A nonpolar patch interrupted by exposed backbone poses two chemical problems at once: a binder has to cover the greasy surface while finding partners for the polar groups it takes away from water. The site here was of that kind, on the dTDP-4-dehydrorhamnose 3,5-epimerase of a Desulfobacterales bacterium, and the binder was a nanobody. Every structure and binding outcome below came from a prediction model, with nothing measured in an assay.

The target: MVEISSRFEFTQLPLSGLYLIRRKRMGDGRGYLERLFCGRELTEAGWNGPIAQINQTYTAKAGTIRGMHFQCSPHAEKKLVICLKGKVFDVAIDIRKDSPTFLKWHGEILAPEYANALLIPEGFAHGFQTLTSDVLMLYCHSEFYAPESEAGIRFNDPGVGVHWPIEVADVSERDKKHPLVGRSS

The starting nanobody: QVQLVESGGGSVQAGGSLRLSCAASGTTLLDFVMGWFRQAPGKEREGVAALNALFGPKYYADSVKGRFTVSLDNAKNTVYLQMNSLKPEDTALYYCAASSDLFDLRPRPENYDYWGQGTQVTVSA

The predicted pose of the binder on its target:
Amino acid sequence: MVEISSRFEFTQLPLSGLYLIRRKRMGDGRGYLERLFCGRELTEAGWNGPIAQINQTYTAKAGTIRGMHFQCSPHAEKKLVICLKGKVFDVAIDIRKDSPTFLKWHGEILAPEYANALLIPEGFAHGFQTLTSDVLMLYCHSEFYAPESEAGIRFNDPGVGVHWPIEVADVSERDKKHPLVGRSS
Amino acid sequence: QVQLVESGGGSVQAGGSLRLSCAASGTTLLDFVMGWFRQAPGKEREGVAALNALFGPKYYADSVKGRFTVSLDNAKNTVYLQMNSLKPEDTALYYCAASSDLFDLRPRPENYDYWGQGTQVTVSA
Repeated sequence: MVEISSRFEFTQLPLSGLYLIRRKRMGDGRGYLERLFCGRELTEAGWNGPIAQINQTYTAKAGTIRGMHFQCSPHAEKKLVICLKGKVFDVAIDIRKDSPTFLKWHGEILAPEYANALLIPEGFAHGFQTLTSDVLMLYCHSEFYAPESEAGIRFNDPGVGVHWPIEVADVSERDKKHPLVGRSS
Repeated sequence: QVQLVESGGGSVQAGGSLRLSCAASGTTLLDFVMGWFRQAPGKEREGVAALNALFGPKYYADSVKGRFTVSLDNAKNTVYLQMNSLKPEDTALYYCAASSDLFDLRPRPENYDYWGQGTQVTVSA
């Protein structure tokens, strides 16, 4: 018998290679099991190879922005981004020079009640705004942290034009100081 | 439009130092990843170092890590390669190049759009 074991639904988003992942929860009145990562199934959405690191962040205040972060090649990374508690507006910016969507962005609301995740390929910058207090985020990274390759784009870069859904309440000093990509001319 | 001019090459004994310069005109360095490449006779051109002038990240080939340093001077629109502890195997024609791909620090020649004419570095035993 062919086993139908897919625990994920994949939606290709308008930016090439960017996927929205929805998890299929299995459960009953006691609760549920959900698969957060599968190295076999996620190849369909472009995740090839192992997880290098898993990180968790806690963010206390609604309206907080973290981002927009990336690592340059050769330490470019894929990320699987999951909201475990609370709700965020999660944003990816295409920074691939040859992409028809270069400097375009896409945002998704991530929350545990949606059982969703954003799978972000290499060549994107990532950030989010918390929409609630007490947010827990989980990240699967395809590459080790490489501080010499780490960079960022300012969250309010007018050349990118991210529309943040609520008033910005807090941003780290580092994230406020990222350069603007549209600064030339 | 973009022109790159290398200078600072020459001859030096092993263990010595040289500083190469690459002056850019027709654009700002901040629009590019600036790369240094070298080519010894009979060999393919190889990447040595790269600098993302806007975002700051740098890359060095394993063969030069700890010995070479890439830097920039925005006021002079010039990138530098400081080469210390030079070895005879560093002997090559050195090129400065610019890539519009601000995401990729890998010094892959096919990703670089503009090239200088090169400056010779010779390291004697």

Residues are numbered sequentially along each chain, not by an antibody scheme, and all mutations were in the nanobody. Its CDR2 loop set Phe55 against a largely nonpolar stretch of the target that included Phe70, Ala151, Pro179 and Val181. In CDR3, Phe103 and Leu105 made backbone-to-backbone hydrogen bonds with the target's Ser73, while Asp31 in CDR1 formed a salt bridge with the target's Arg183. Each variant was built on, and compared with, the best design so far, called the reference.

The first variant was Leu30Lys/Pro107Leu. Leu30 only grazed the target's Arg183, and Pro107 had no lasting partner. Predicted binding improved, and this became the reference. Neither new residue made a steady contact, and the Asp31 salt bridge disappeared, so the contacts did not explain the gain. That bridge was apparently dispensable.

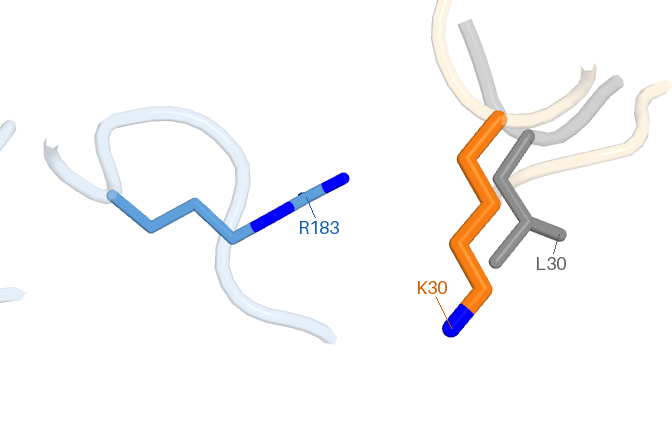
Leu30Lys near the target's Arg183, with the old side chain in gray, the new one in orange and target residues in blue. These views use one predicted model apiece and draw its polar contacts as dashes; the text goes by what most predictions agree on, which may be fewer bonds.

Phe55Tyr/Ser100Arg changed the ring lying against the target's Phe70, Ala151, Gly152, Ile153, Pro179 and Val181, along with a serine that brushed its Lys97. The pair sharply weakened predicted affinity. Both new residues kept the same partners. Burying a tyrosine hydroxyl in nonpolar surroundings may have been costly, as may placing an arginine near a lysine.

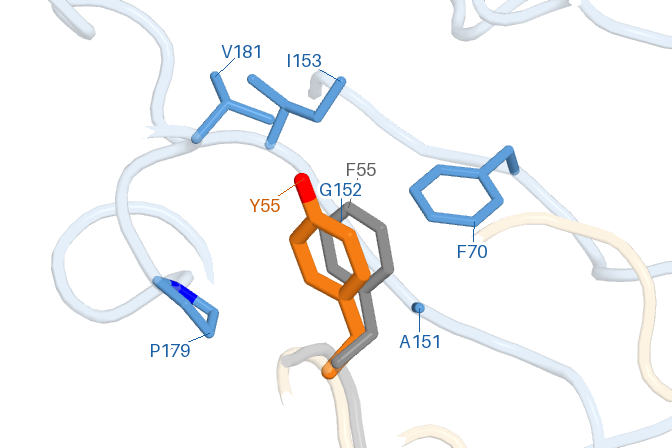
Phe55Tyr among the target's Phe70, Ala151, Gly152, Ile153, Pro179 and Val181.

Leu54Val/Pro57Leu altered the residues flanking Phe55. Leu54 had rested on the target's Pro179, and Pro57 on its Cys72, Ser149 and Ala151. Following these mutations, the modelled complex showed impaired binding. Val54 still reached Pro179, but Leu57 kept only Ser149, and Phe55 lost the target's Ile153. Leucine may have been too long to settle where the compact proline had.

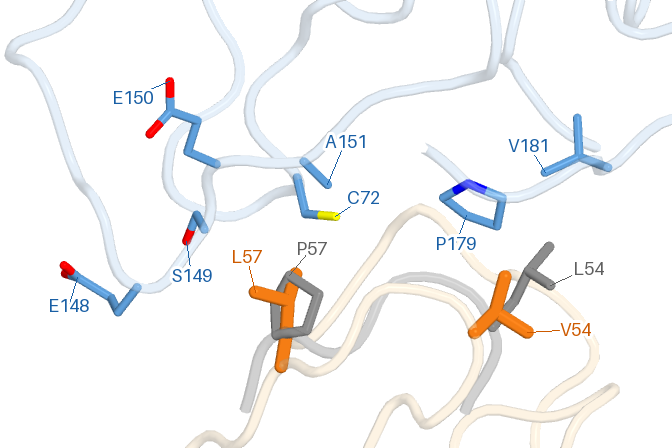
Pro57Leu and Leu54Val with the target's Cys72, Ser149, Ala151 and Pro179.

In Asp104His/Asn111Asp, the aspartate being replaced lay against the target's Ser73, while Asn111 had no steady contact. With both mutations aboard, computed affinity fell steeply. His104 still touched Ser73 and Asp111 remained unengaged, but the binder's Arg106 lost the target's Pro74. A ring at position 104 may have distorted this stretch of CDR3.

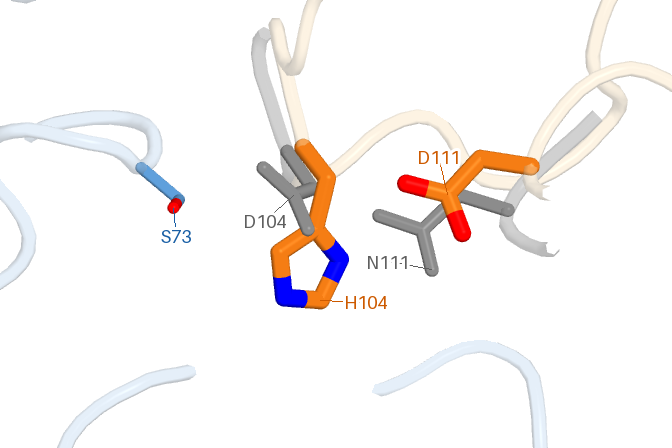
Asp104His and Asn111Asp, shown with the target's Ser73.

Lys30Glu/Leu54Phe reversed a charge that had no regular partner and enlarged the residue on the target's Pro179. This lowered predicted affinity. Glu30 made no steady contact, and Phe54 added the target's Val181 and Ser184, yet neighboring Phe55 lost Gly152 and Ile153. Touching more of the target was no guarantee of a better fit.

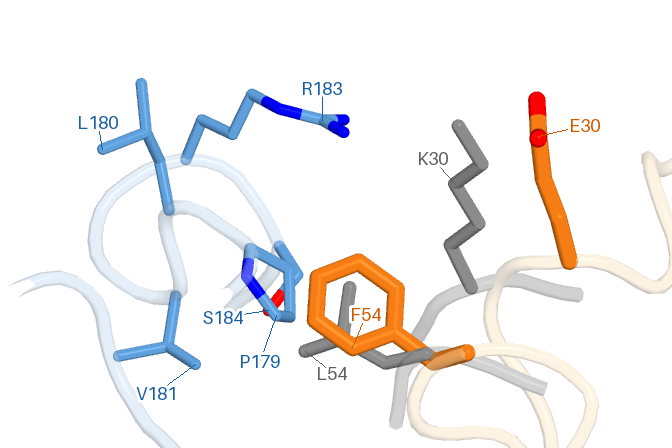
Leu54Phe and Lys30Glu with the target's Pro179, Val181, Arg183 and Ser184.

Lys30Ser/Asp104Ala shortened both the unengaged lysine and the aspartate beside the target's Ser73. Predicted binding was much weaker, and the model could no longer place the nanobody with confidence. With no new contacts to read, suspicion fell on the aspartate, since it was the one that had touched the target.

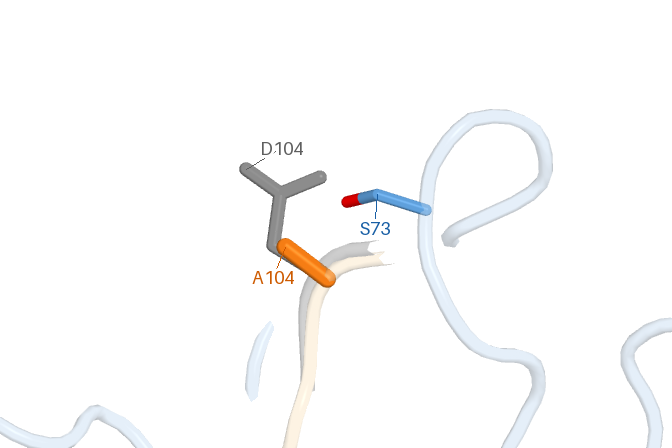
Asp104Ala beside the target's Ser73.

Phe103Ser/Asp104Asn changed adjacent residues in CDR3. Phe103 lay against the target's Phe70, Ala76, Ile95 and Gly123, and Asp104 against its Ser73. Modelled binding deteriorated. Ser103 preserved the backbone hydrogen bond to Ser73, but of the ring's partners it kept only Ile95, while Asn104 stayed on Ser73. Lost nonpolar cover over Phe70 was a plausible cause, as was the lost charge at 104.

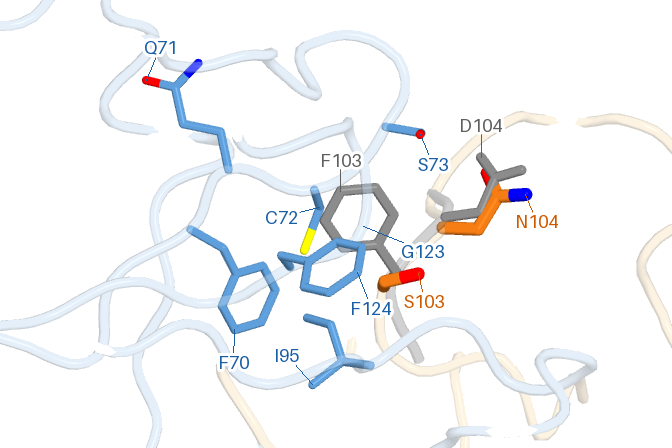
Phe103Ser and Asp104Asn with the target's Phe70, Cys72, Ser73, Ile95 and Gly123.

Leu54Asp/Leu105Tyr replaced the leucine on the target's Pro179 and the one that touched its Cys72 while bonding to the Ser73 backbone. The combination greatly weakened predicted affinity and left no reliable pose. A carboxylate is a poor partner for a proline ring, and tyrosine may have been too bulky beside Cys72.

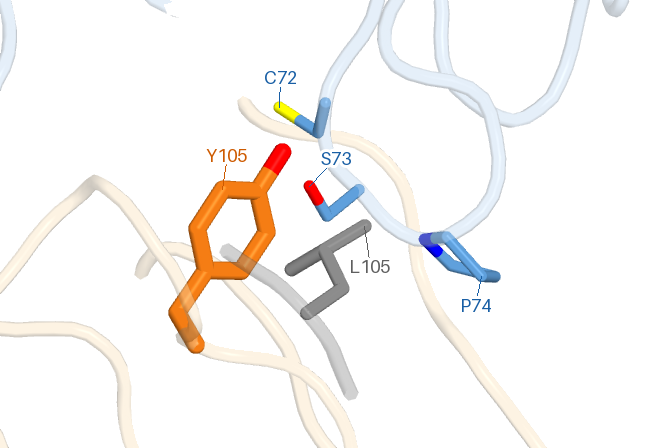
Leu105Tyr laid onto the earlier design's pose, with the target's Cys72, Ser73 and Pro74.

Leu54Ile/Leu105Phe changed those same leucines, on the target's Pro179 and Cys72, to other nonpolar residues. The complex showed severely impaired binding in the prediction, with the nanobody's position uncertain. Hydrophobicity alone was evidently not enough, which suggested that leucine's shape mattered at one or both positions.

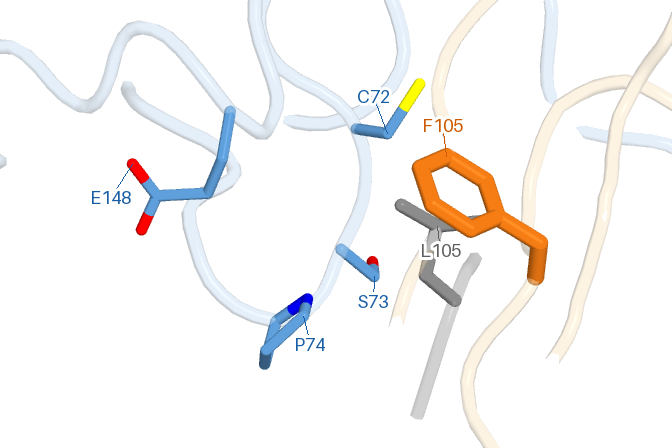
Leu105Phe beside the target's Cys72, Ser73, Pro74 and Glu148.

Phe55Lys/Asp104Tyr put a charge in place of the ring on the target's Phe70 patch, and a ring in place of the charge by its Ser73. Computed affinity dropped a long way, and no dependable pose emerged. Lysine would probably pay heavily to shed its water on that patch, and tyrosine may have crowded CDR3.

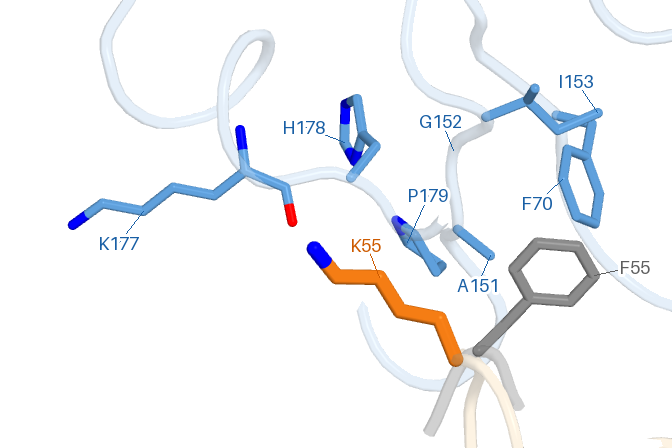
Phe55Lys laid onto the earlier design's pose, with the target's Phe70, Ala151, Ile153 and Pro179.

Lys30Gln/Asp104Gln placed glutamine at the unengaged CDR1 position and at the one against the target's Ser73. The effect was to lower predicted affinity. Gln30 found no partner, while Gln104 gained a hydrogen bond to Ser73 and Phe103 reached the target's Ile153. However, the backbone-to-backbone bonds from Phe103 and Leu105 to Ser73 were lost, although Leu105's backbone still bonded to that serine in another way. Arg106 also left the target's Pro74. The new bond seemed a poor trade for the original backbone pairing.

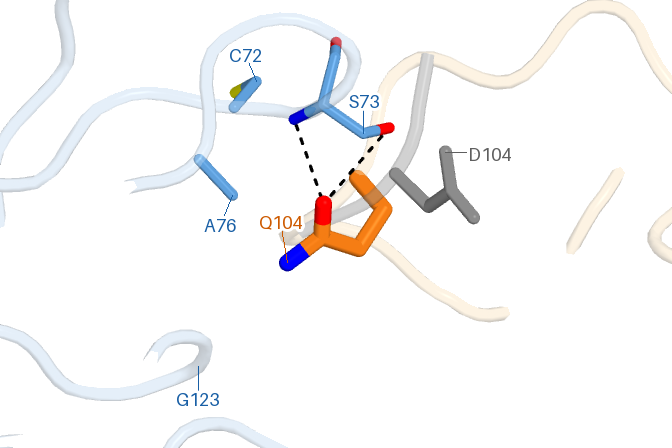
Asp104Gln with the target's Cys72, Ser73, Ala76 and Gly123.

Asn52Ser/Pro57Val returned to CDR2, where Asn52 skimmed the target's Cys72 and Pro57 sat on Cys72, Ser149 and Ala151. Predicted binding was stronger, and this variant became the reference. Ser52 had no steady contact, and Val57 held both Cys72 and Ser149, where leucine had kept only the serine. Phe103 gained the target's Val181, while Phe55 gave up Gly152 and Ile153, so those contacts were evidently not essential. A compact valine may have let the loops settle better, though the gain could not be assigned to either mutation alone.

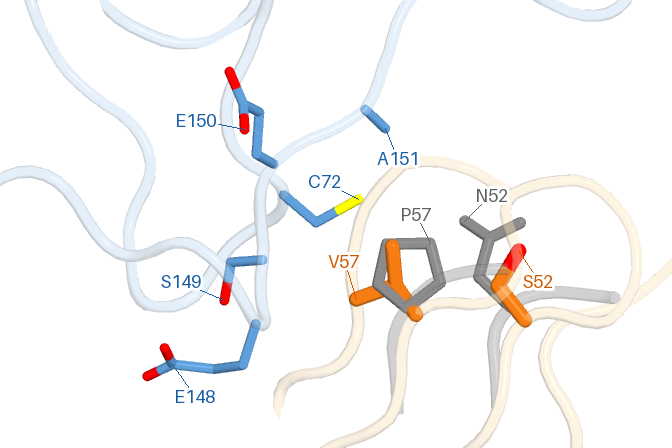
Pro57Val and Asn52Ser with the target's Cys72, Ser149 and Ala151.

Phe103Lys/Asp104Thr replaced a ring now lying on the target's Phe70, Ile95, Phe102 and Val181, together with the aspartate at its Ser73. Modelled binding deteriorated badly, and the pose became unreliable. A charged amine would likely be uncomfortable among those nonpolar residues, and a branched threonine may have strained the loop.

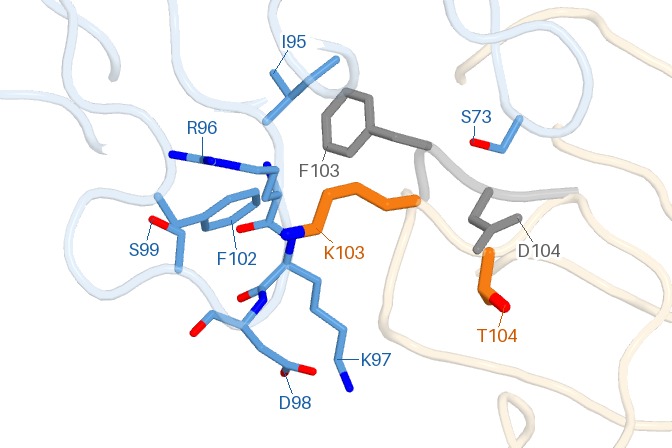
Phe103Lys and Asp104Thr laid onto the earlier design's pose, with the target's Ser73, Ile95, Lys97 and Phe102.

Tyr59Leu/Asp101Ala addressed two outlying contacts, Tyr59 on the target's Pro74 and Asp101 on its Lys97. Predicted affinity was greatly weakened. Leu59 still touched Pro74, but Ala101 hardly reached Lys97, and Phe103 lost the target's Val181. Aromatic rings stack well on proline and an acid complements a nearby lysine, so either loss could have mattered.

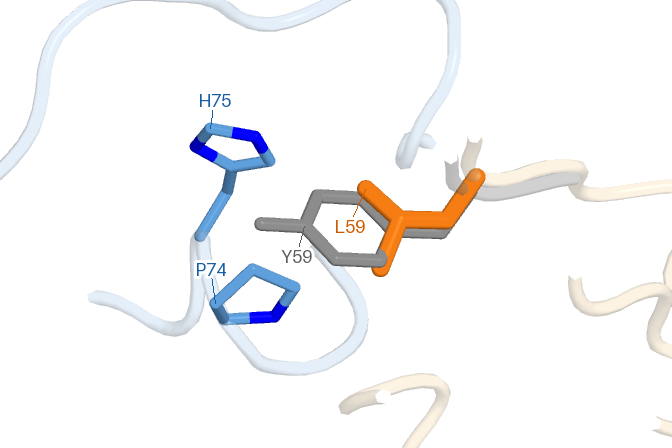
Tyr59Leu beside the target's Pro74 and His75.

Phe55Tyr/Asp113Met changed the ring on the target's Phe70, Ala151, Pro179 and Val181, plus an aspartate that grazed its Lys97. The modelled complex bound far less well. Tyr55 lost Val181, and Met113 made no steady contact. Tyrosine had now accompanied a large loss with different companion mutations, strengthening the case against its hydroxyl, though both companions also made the charge near Lys97 less favorable.

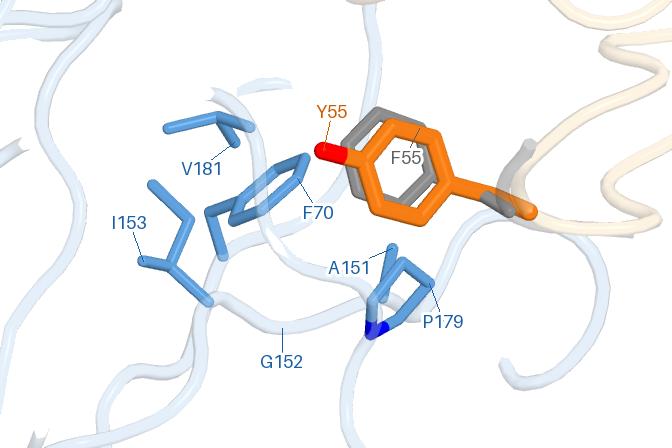
Phe55Tyr with the target's Phe70, Ala151, Pro179 and Val181.

Met34Ile/Phe103Val combined a change at a CDR1 residue lacking steady contacts with a smaller side chain against the target's Phe70, Ile95, Phe102 and Val181. Computed affinity rose, making this the new reference. Ile34 stayed clear of the target, and Val103 kept just Phe70 and the backbone bond to Ser73. Set beside the serine and lysine variants, this suggested that position 103 needed nonpolar character more than size. Valine favors an extended backbone, which may have helped the pairing, but Ile34 could also have contributed from within the nanobody.

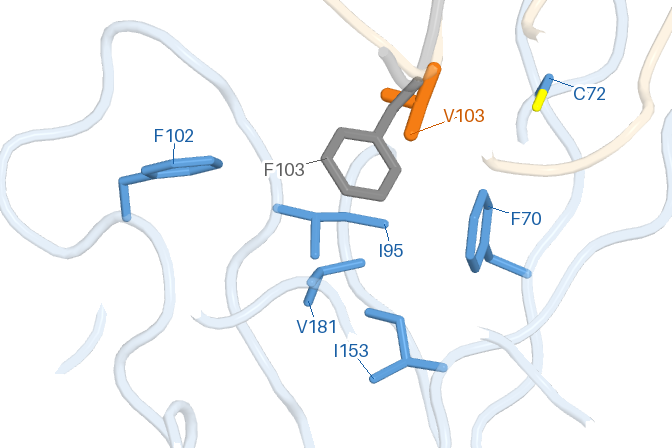
Phe103Val with the target's Phe70, Cys72, Ile95, Phe102 and Val181.

Phe55Lys/Asp104Leu exchanged the ring on the target's Phe70 patch for a charge and made the residue at its Ser73 nonpolar. This cut predicted affinity drastically, leaving no trustworthy pose. The result fitted the earlier signs that position 55 disliked polar groups and position 104 preferred its aspartate, without separating the two.

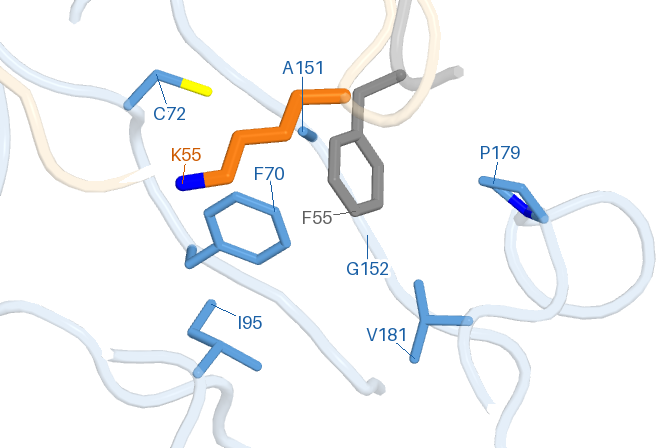
Phe55Lys laid onto the earlier design's pose, with the target's Phe70, Ala151, Pro179 and Val181.

Asp104Leu/Leu105Asn swapped the polar and nonpolar character of the neighbors on the target's Ser73 and Cys72. Predicted binding was far weaker, and the model could not settle on a placement. The side chains here may have been needed to hold the CDR3 backbone in register with Ser73.

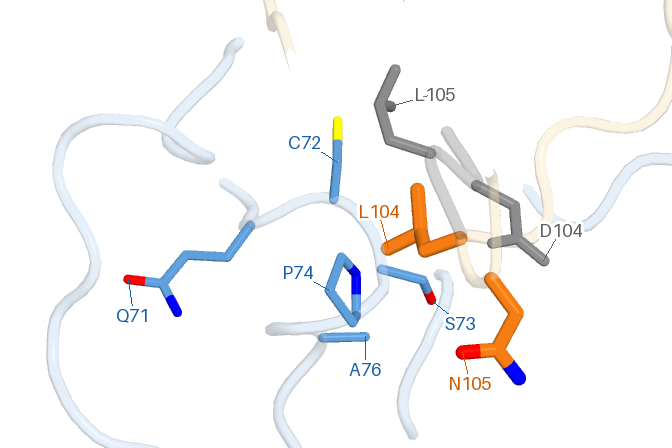
Leu105Asn and Asp104Leu laid onto the earlier design's pose, with the target's Cys72, Ser73 and Pro74.

The best design overall was therefore the Met34Ile/Phe103Val variant, which also carried Leu30Lys/Pro107Leu and Asn52Ser/Pro57Val. Its interface was modelled with confidence, and it was predicted to bind far better than the starting nanobody.

Its sequence: QVQLVESGGGSVQAGGSLRLSCAASGTTLKDFVIGWFRQAPGKEREGVAALSALFGVKYYADSVKGRFTVSLDNAKNTVYLQMNSLKPEDTALYYCAASSDLVDLRLRPENYDYWGQGTQVTVSA

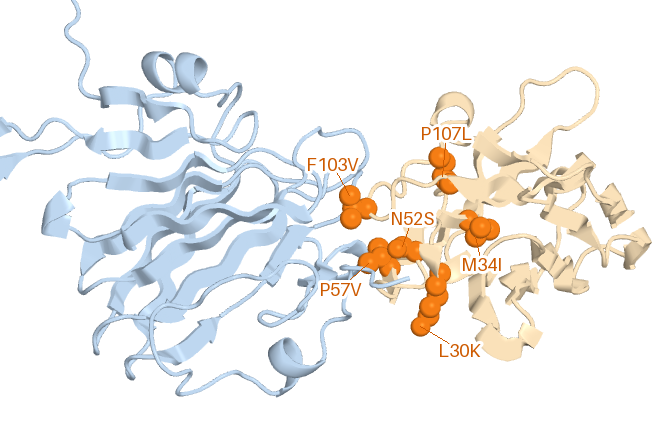
The final complex, with the target in pale blue, the binder in pale orange and side chains that differ from the start as orange spheres.

For this target, the predictions favored a close nonpolar fit alongside backbone pairing with its Ser73. In the binder's CDR2, that meant phenylalanine at 55 on the target's Phe70, Ala151, Pro179 and Val181, leucine at 54 on Pro179, and a compact valine at 57 on Cys72 and Ser149. In CDR3, it meant a nonpolar residue at 103 on the target's Phe70, with valine sufficient, then aspartate at 104 and leucine at 105, with the backbones of 103 and 105 bonded to Ser73. The favored design also kept Tyr59 and Arg106 on the target's Pro74, and Asp101 by its Lys97.

The predictions disfavored polar or charged groups at binder positions 55 and 103, leucine at 57, and every replacement tried at 54, 104 and 105, although the amides at 104 came with smaller losses than the other substitutions there. Because mutations always came in pairs, these preferences remained inferences. Across them, the model appeared to value well-fitted side chains and intact backbone pairing more than additional contacts.